Mutating a minibinder against a DUF3992 protein

The target is a DUF3992 domain-containing protein from Bacillaceae.

Target sequence: MVRCWCEENGDMFYSDDFCGNFTIDCGEEPESVWESELVVTGTVSVYYAKGCSDGLLVTILLDGNLQQSFIVPLAIESAYGNTRSFTVREFNEIQITCIGEGEQSCAGTYCINAHYFRNQES

Starting minibinder sequence: GTVEIYVPEGDDELFEVADDDGEPIRLRVSASIDRDNDRYRANVTFERRVGDRILIIRQRDTYDADDADADVPENLPRGIRIDLPSLPR

In silico complex, binder last:
């Protein structure tokens, strides 16, 4: 594994962590929770703590175009919530939609570990 | 890294922190209450220099009002917790 010289010498990437909370009404339109003016590569993690029955739809976009989507199901047989994580090569927006019934809203936490070049020429 | 920032409802607050290299990160935080749904909403704008550009990242942070009461610091308005980029914890 060779990584020491290029990473240190270049300092070519920022690697930033963004975390936040969400509370989103069930059955409503997607809520955009994170947007960036630069395109990043990164890992999106969503923790579903409590909410409606059919899960969270997480939609990851690049300038409005779908790059990845996934469902975080509601945890039924556990005292803990569910987490799902996906690494996406190019994106600049994350939306969350609360699906199902049984509650008024879905609540949880999201985190993005984002990577992008420090000196972009385009 | 995690830093707690306390923003009174209705105010825009401006903060500046440093990343691991000592470069400034500017935060603009605005907070409001969604009274129909009893929720505290914060909009966070992160700004940092990337080459010749200023990177702007916008994030929304939402709490149920009941959850936000849990550990409110005593002498301060309601606060929100914001994880800052490039601050390992």

Every structure and change in binding described here is a computed prediction, not a measurement.

1. Does R39Y damage binding to the target? It does; predicted binding suffers. In the starting design, R39 on the binder's fourth strand rests against target T23 and forms a salt bridge with target D25. Tyrosine cannot supply that positive charge, which may explain the loss, although the variant has no reliable placement from which to read new contacts. The starting design remains the incumbent.

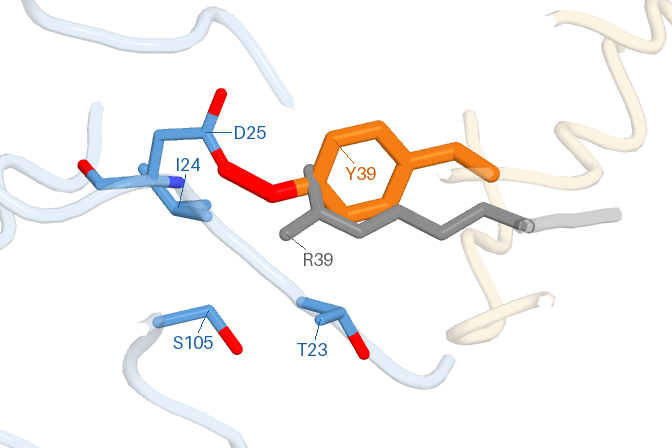
R39Y beside target T23, I24, D25 and S105, with the old side chain in gray, the new one in orange and target residues in blue. The close-ups each come from a single predicted structure, whose polar contacts are dashed; the text follows the consensus of the predictions, so the two can differ.

2. Is there any binding benefit from D61Y/P85R? None; the pair is a predicted liability and is dropped. Binder D61, on the fifth strand, lies against target G20 and N21 and hydrogen-bonds to both the backbone and side chain of N21. Binder P85, in a loop, touches target F18. Both replacements are larger and might crowd these spots, but the variant's position is too uncertain to tell.

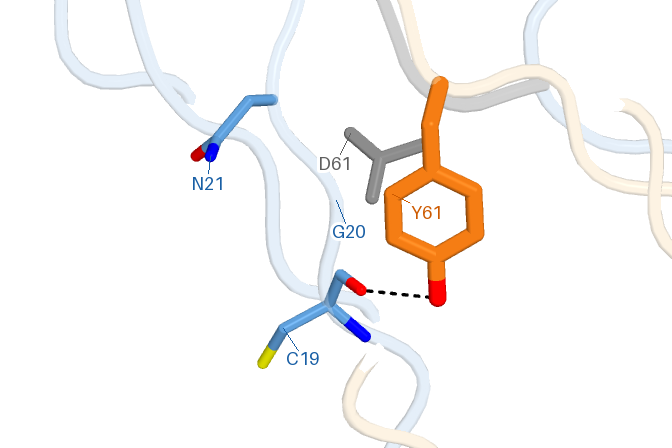
D61Y with target C19, G20 and N21.

3. Is D21N/I56F enhancing, neutral or detrimental to affinity? Detrimental, by prediction, so the incumbent stays. Binder D21 forms a salt bridge with target R118 while sitting near the like-charged target D11, so asparagine would remove an attraction along with a repulsion. Binder I56 leans on target E37 and shares a backbone hydrogen bond with it. No dependable complex emerges, and neither mutation can be singled out.

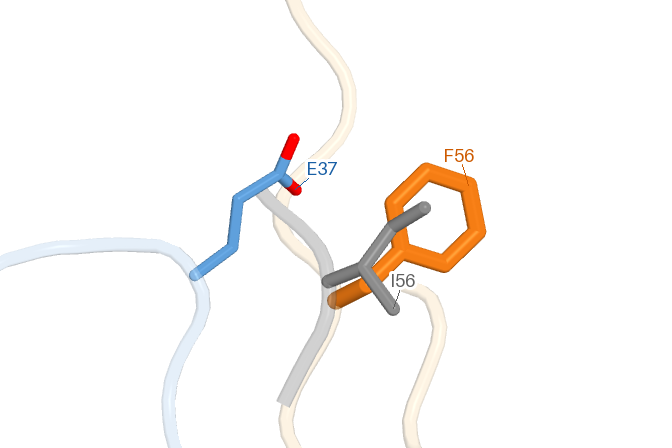
I56F next to target E37.

4. Does R48W harm binding? It does; modelled binding weakens, and the arginine stays. Binder R48, on the fourth strand, lies against target Y14 and pairs its charge with target D16. Tryptophan could in principle pack against a tyrosine, but it cannot make the salt bridge. That is a plausible cause, though the variant cannot be placed with confidence.

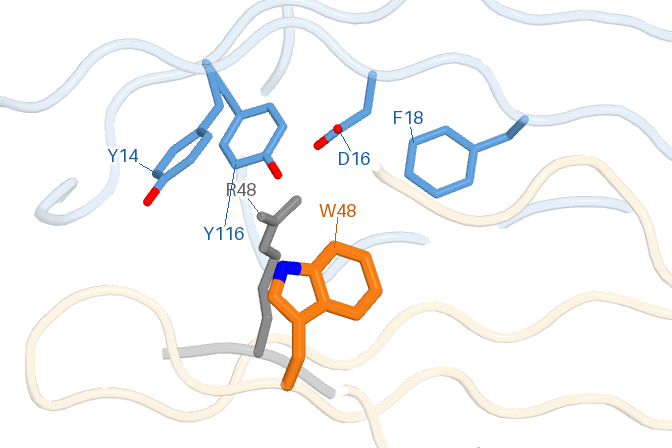
R48W among target Y14, D16, F18 and Y116.

5. Does binding gain anything from F46L/I57D? No, the predicted loss is large, and neither mutation is kept. Binder F46 and I57 reach target F18 from neighboring strands, and I57 also meets target W34 and S36. The variant finds no convincing bound arrangement. Burying aspartate among aromatic rings is likely to be costly, but losing the ring at binder position 46 may contribute too.

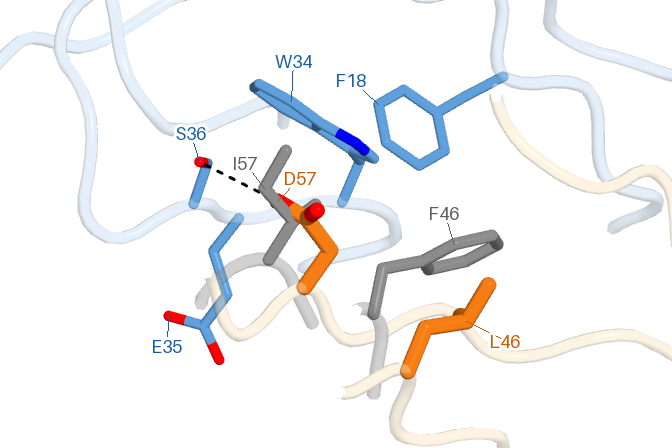
F46L/I57D with target F18, W34, E35 and S36.

6. How does R48Q/D64L affect affinity? It is strongly detrimental in the prediction and is discarded. Glutamine lacks the charge that binder R48 offers target D16, while binder D64, on the fifth strand, only grazes target T23. The new contacts are uncertain. A lost salt bridge would fit both this result and step 4, though the leucine's share is unknown.

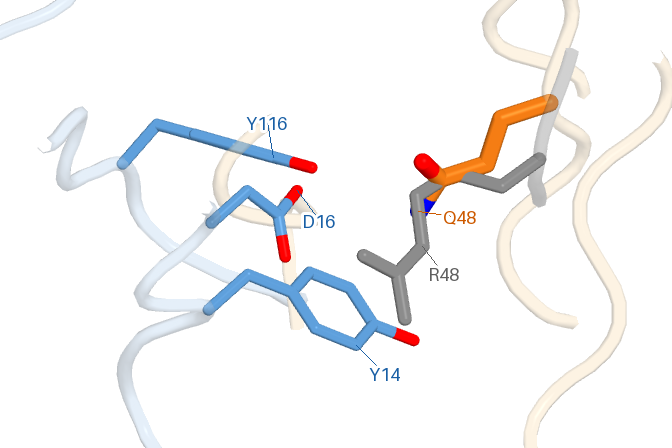
R48Q, overlaid on the earlier design's pose, with target Y14, D16 and Y116.

7. Does L55N damage binding? It doesn't; predicted binding improves, and this becomes the incumbent. Binder L55, on the fifth strand, packs against target L38 and Y116. Asparagine gives up Y116 but still touches L38, and it adds hydrogen bonds to target S36 and the backbone of E37 and L38. Its amide appears to suit the polar groups where this target strand becomes a loop. Elsewhere, binder R48 shifts its packing from target Y14 to D16, and binder D21 and V50 lose contact with target R118.

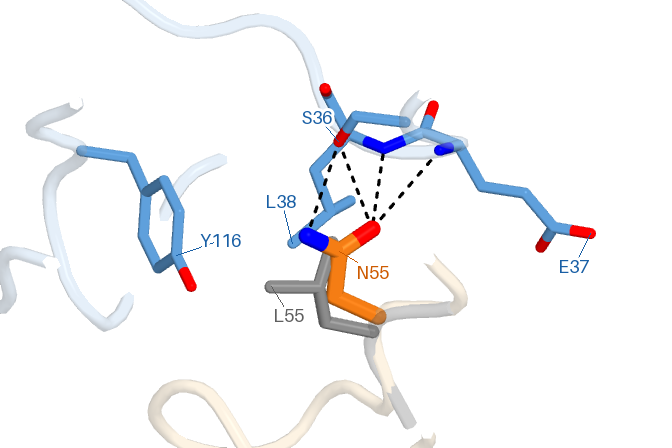
L55N beside target S36, E37, L38 and Y116.

8. Is there any benefit from F46A/D61W? None; it is a severe predicted liability, and the L55N design stands. Alanine removes the ring that binder F46 sets against target F18, while tryptophan replaces the small carboxylate with which binder D61 hydrogen-bonds to target N21. Either change could be responsible, and there is no trustworthy complex to inspect.

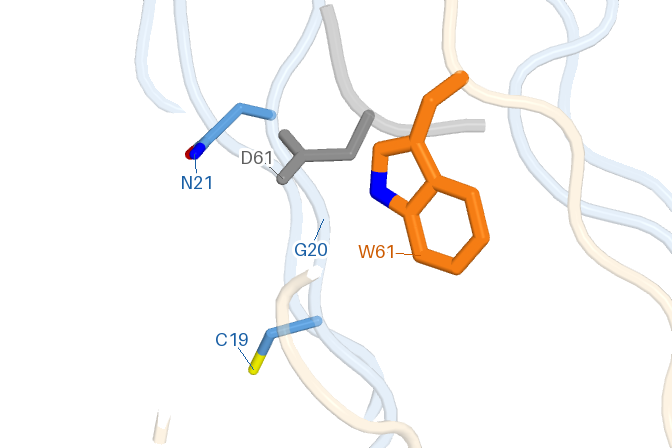
D61W with target C19, G20 and N21.

9. Is Y63V/N75G enhancing, neutral or detrimental? Strongly enhancing for predicted affinity, so both mutations join L55N in the incumbent. On the binder's fifth strand, valine rests on target N21 as tyrosine did. Binder N75 only brushes target C19 and G20, and glycine in that loop makes no lasting contact. Meanwhile binder T2 gains packing against target D17 and C19, and binder F46 against target D16. Valine's preference for strands and glycine's flexibility may help the binder settle, but their effects cannot be separated.

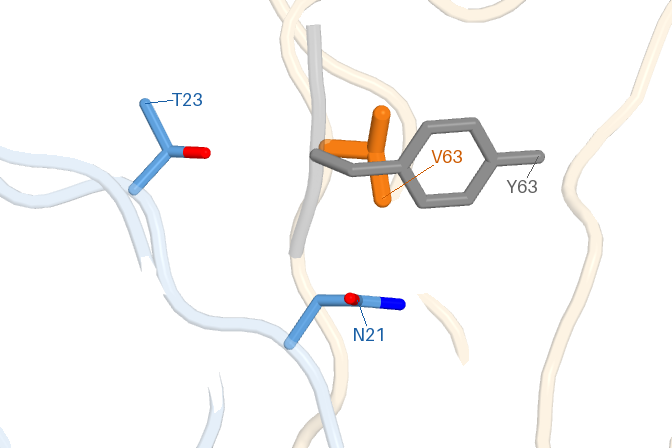
Y63V next to target N21 and T23.

10. Does Q59L/D71I hurt binding? It does; computed binding falls sharply, and the pair is rejected. Binder Q59, on the fifth strand, nestles against target F18, W34 and Y110 and hydrogen-bonds to Y110 and the C19 backbone. Leucine keeps only the F18 and W34 packing, so the missing amide is a likely cause. Binder position 71 has no stable contact either way. Binder G75 and P77 pick up target C19 and F18, respectively, but the contacts gained in step 9 disappear.

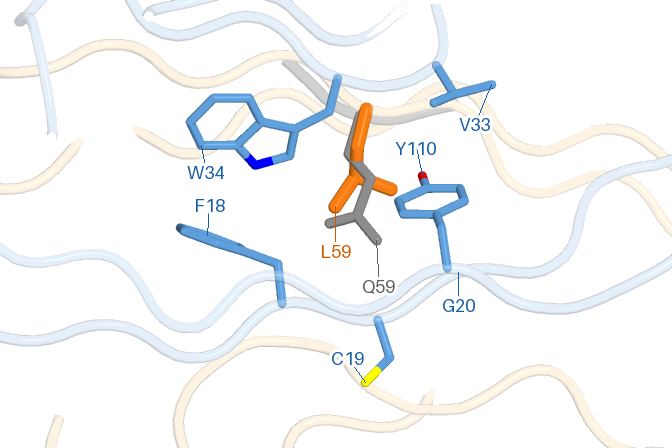
Q59L among target F18, C19, G20, V33, W34 and Y110.

11. Does I57V/V72K bring any binding benefit? No benefit and no real harm are predicted, so the incumbent is unchanged. Valine at binder position 57 meets target F18, W34 and S36 just as isoleucine does, suggesting that a slightly smaller branched hydrophobe is enough for this patch. Binder loop position 72 makes no persistent contact as either valine or lysine.

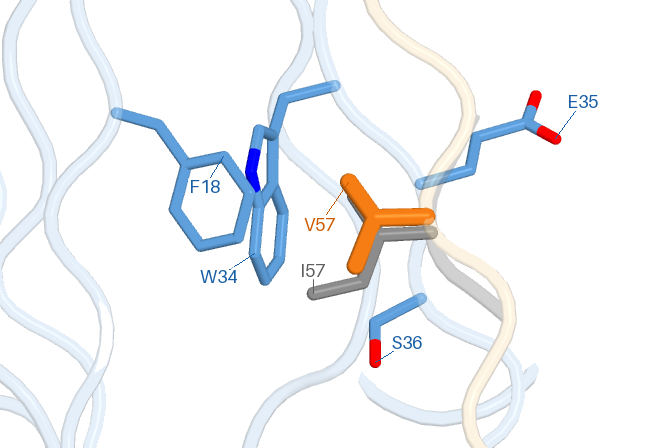
I57V with target F18, W34, E35 and S36.

12. What does L76N/R78P do to affinity? The modelled effect is strongly detrimental, and the pair is dropped. Neither binder loop position holds the target steadily before or after, so direct contacts do not explain the result. Binder T2 loses target D17 and C19, and binder F46 loses target D16, perhaps because a change in loop shape spreads to the interface.

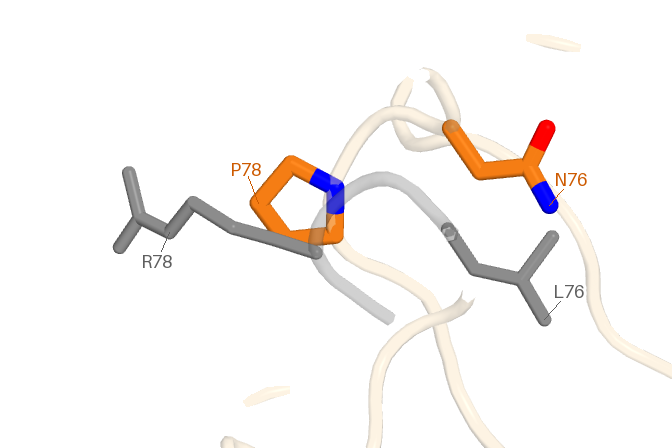
L76N/R78P, with no target residue close enough to be drawn.

13. Does F46Y/Q59L impair binding? It does; predicted binding suffers badly, and the incumbent holds. Tyrosine at binder position 46 keeps target F18 but loses D16. Leucine at 59 again touches target F18 and W34 without the hydrogen bonds to C19 and Y110. Binder T2 and R48 also slip off target C19 and Y14, respectively, and binder T62 loses a backbone hydrogen bond to target T23. Suspicion of Q59L grows, though it has a partner here just as in step 10.

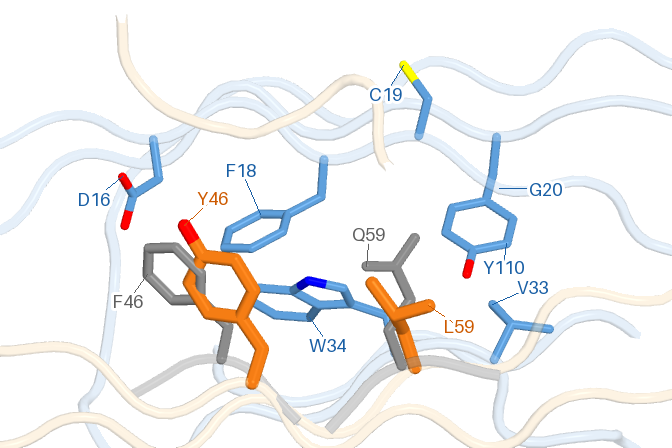
F46Y/Q59L among target D16, F18, C19, G20, V33, W34 and Y110.

14. Is anything gained from D71I/R89N? No, it is a predicted liability and is set aside. Both binder positions lie in loops without stable target contacts, old or new, leaving the cause unclear. Binder E74 gains a backbone hydrogen bond with target C19, and binder L76 settles against target D16 and F18. These apparently do not make up for losing the T2 and F46 contacts from step 9.

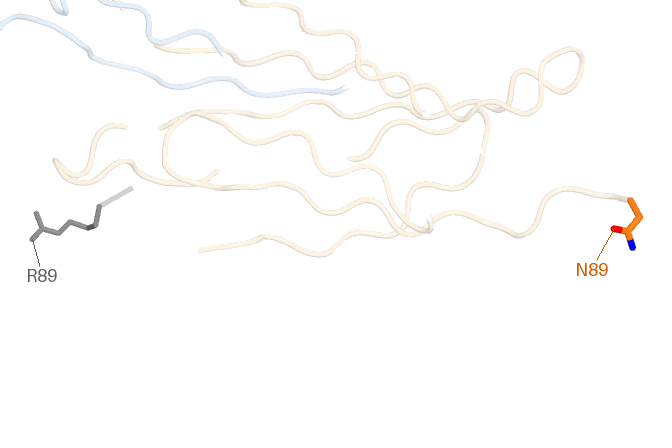
R89N, with the old binder overlaid on the new pose and no target residue near enough to be drawn.

15. Is F46Y/L76N enhancing, neutral or detrimental? Detrimental to computed affinity, so it is not carried forward. Binder Y46 again holds target F18 but not D16, and position 76 still lacks a steady contact. Binder R53 gains a hydrogen bond to the target F117 backbone, while binder T2 loses target D17 and C19 and binder R48 loses target Y14. The drop is smaller than in steps 12 and 13, hinting that R78P and Q59L add harm of their own.

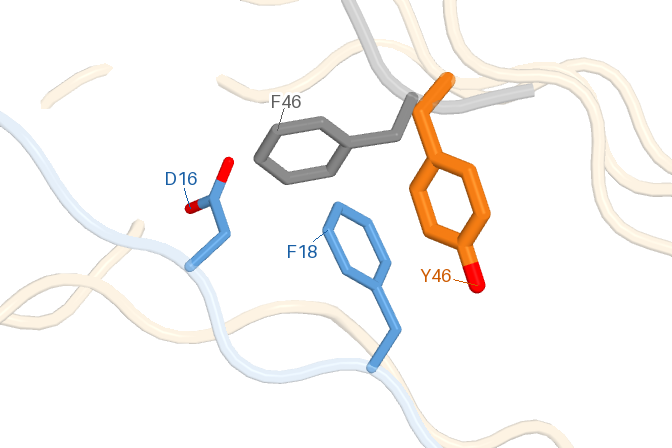
F46Y beside target D16 and F18.

16. Does V63K damage binding? It does; the predicted damage is large, and valine stays. Lysine still touches target N21, and binder D52 gains a salt bridge with target R118, but the step 9 contacts of binder T2 and F46 vanish. The local contact does not explain the loss. Taken with the earlier tyrosine, it suggests that this strand position prefers a compact, branched side chain.

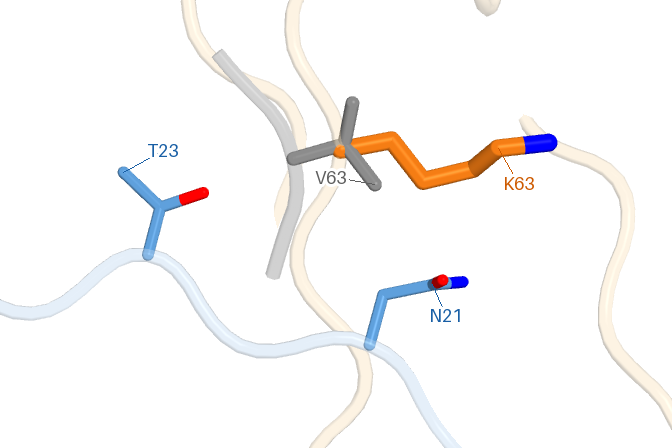
V63K next to target N21 and T23.

17. Is there any binding benefit from P85L? None; it is a major predicted liability, and proline is retained. Binder P85 sits against target F18, whereas leucine contacts target D17 and C19 instead. Binder T2 loses those same residues, so leucine may be displacing it while abandoning F18. Binder F46 also loses target D16, and a new hydrogen bond from the binder G51 backbone to target Y14 does not appear to compensate.

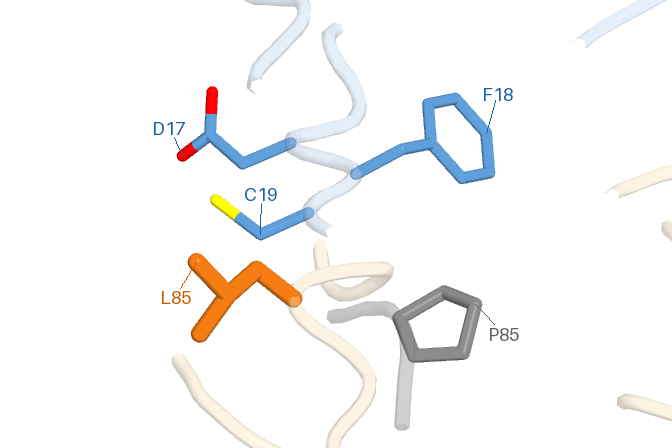
P85L with target D17, F18 and C19.

18. How does G51A/I54H affect affinity? It is predicted to be strongly detrimental, and the incumbent stays. Binder G51, in the loop between the fourth and fifth strands, shares a backbone hydrogen bond with target R118. Alanine instead bonds through its backbone to target Y14 and touches Y14 and Y116. Binder I54 only skims target E37, whereas histidine rests on target R118. The whole binder shifts, gaining contacts with target F22, T23 and V33, while binder T2 leaves target D17 and C19 and binder R39 leaves target T23. The loop may need glycine's flexibility, though histidine could also drive the shift.

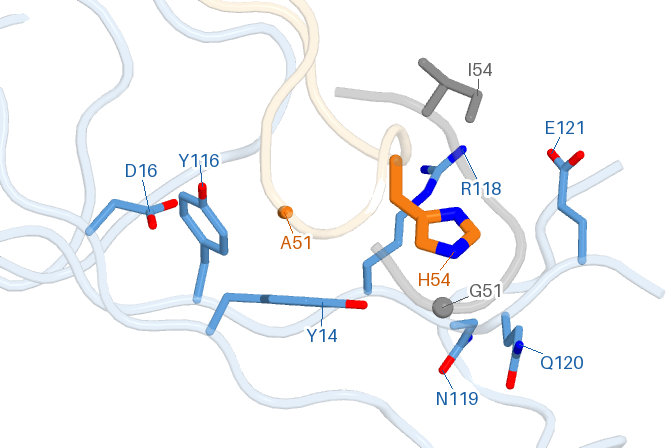
G51A/I54H among target Y14, D16, Y116, R118, N119, Q120 and E121.

The best design overall is L55N/Y63V/N75G, from step 9, with a confidently modelled interface and far better predicted binding than the start.

Final sequence: GTVEIYVPEGDDELFEVADDDGEPIRLRVSASIDRDNDRYRANVTFERRVGDRINIIRQRDTVDADDADADVPEGLPRGIRIDLPSLPR

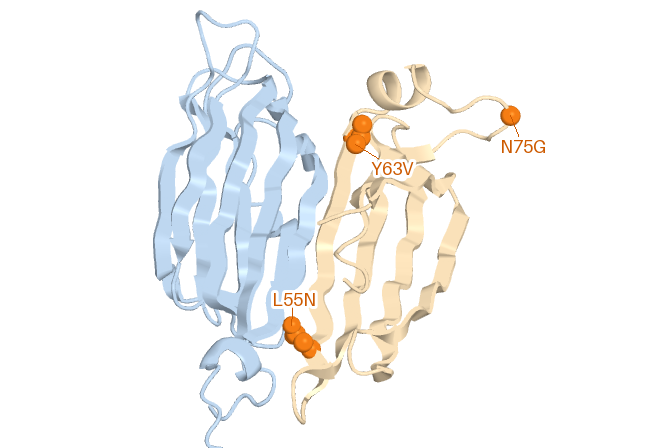
The whole final complex, with the target in pale blue, the binder in pale orange and side chains that differ from the start as orange spheres.

What does this target want from a binder? The predictions favor a strand, binder residues 55 to 63, whose backbone pairs with target V33, E35 and E37 along one stretch and N21 and T23 along another. On that strand they favor a hydrogen-bonding asparagine over leucine at 55, a branched hydrophobe at 57, and compact valine at 63, introduced together with glycine at 75. The polar side chains of binder Q59 and D61 also look worth keeping, although that evidence comes from paired mutations.

Around the strand, the predictions favor covering target F18 with binder F46, I57 and P85, and meeting the acidic target D25 and D16 with arginines at binder positions 39 and 48. They disfavor tyrosine at 39, tryptophan at 48, lysine at 63 and leucine at 85. Less certainly, they argue against aspartate at 57, bulky rings at 61, and replacing F46 or G51. Loops with no steady target contact deserve care too, since mutations there can weaken predicted binding and cost binder T2 its packing against target D17 and C19.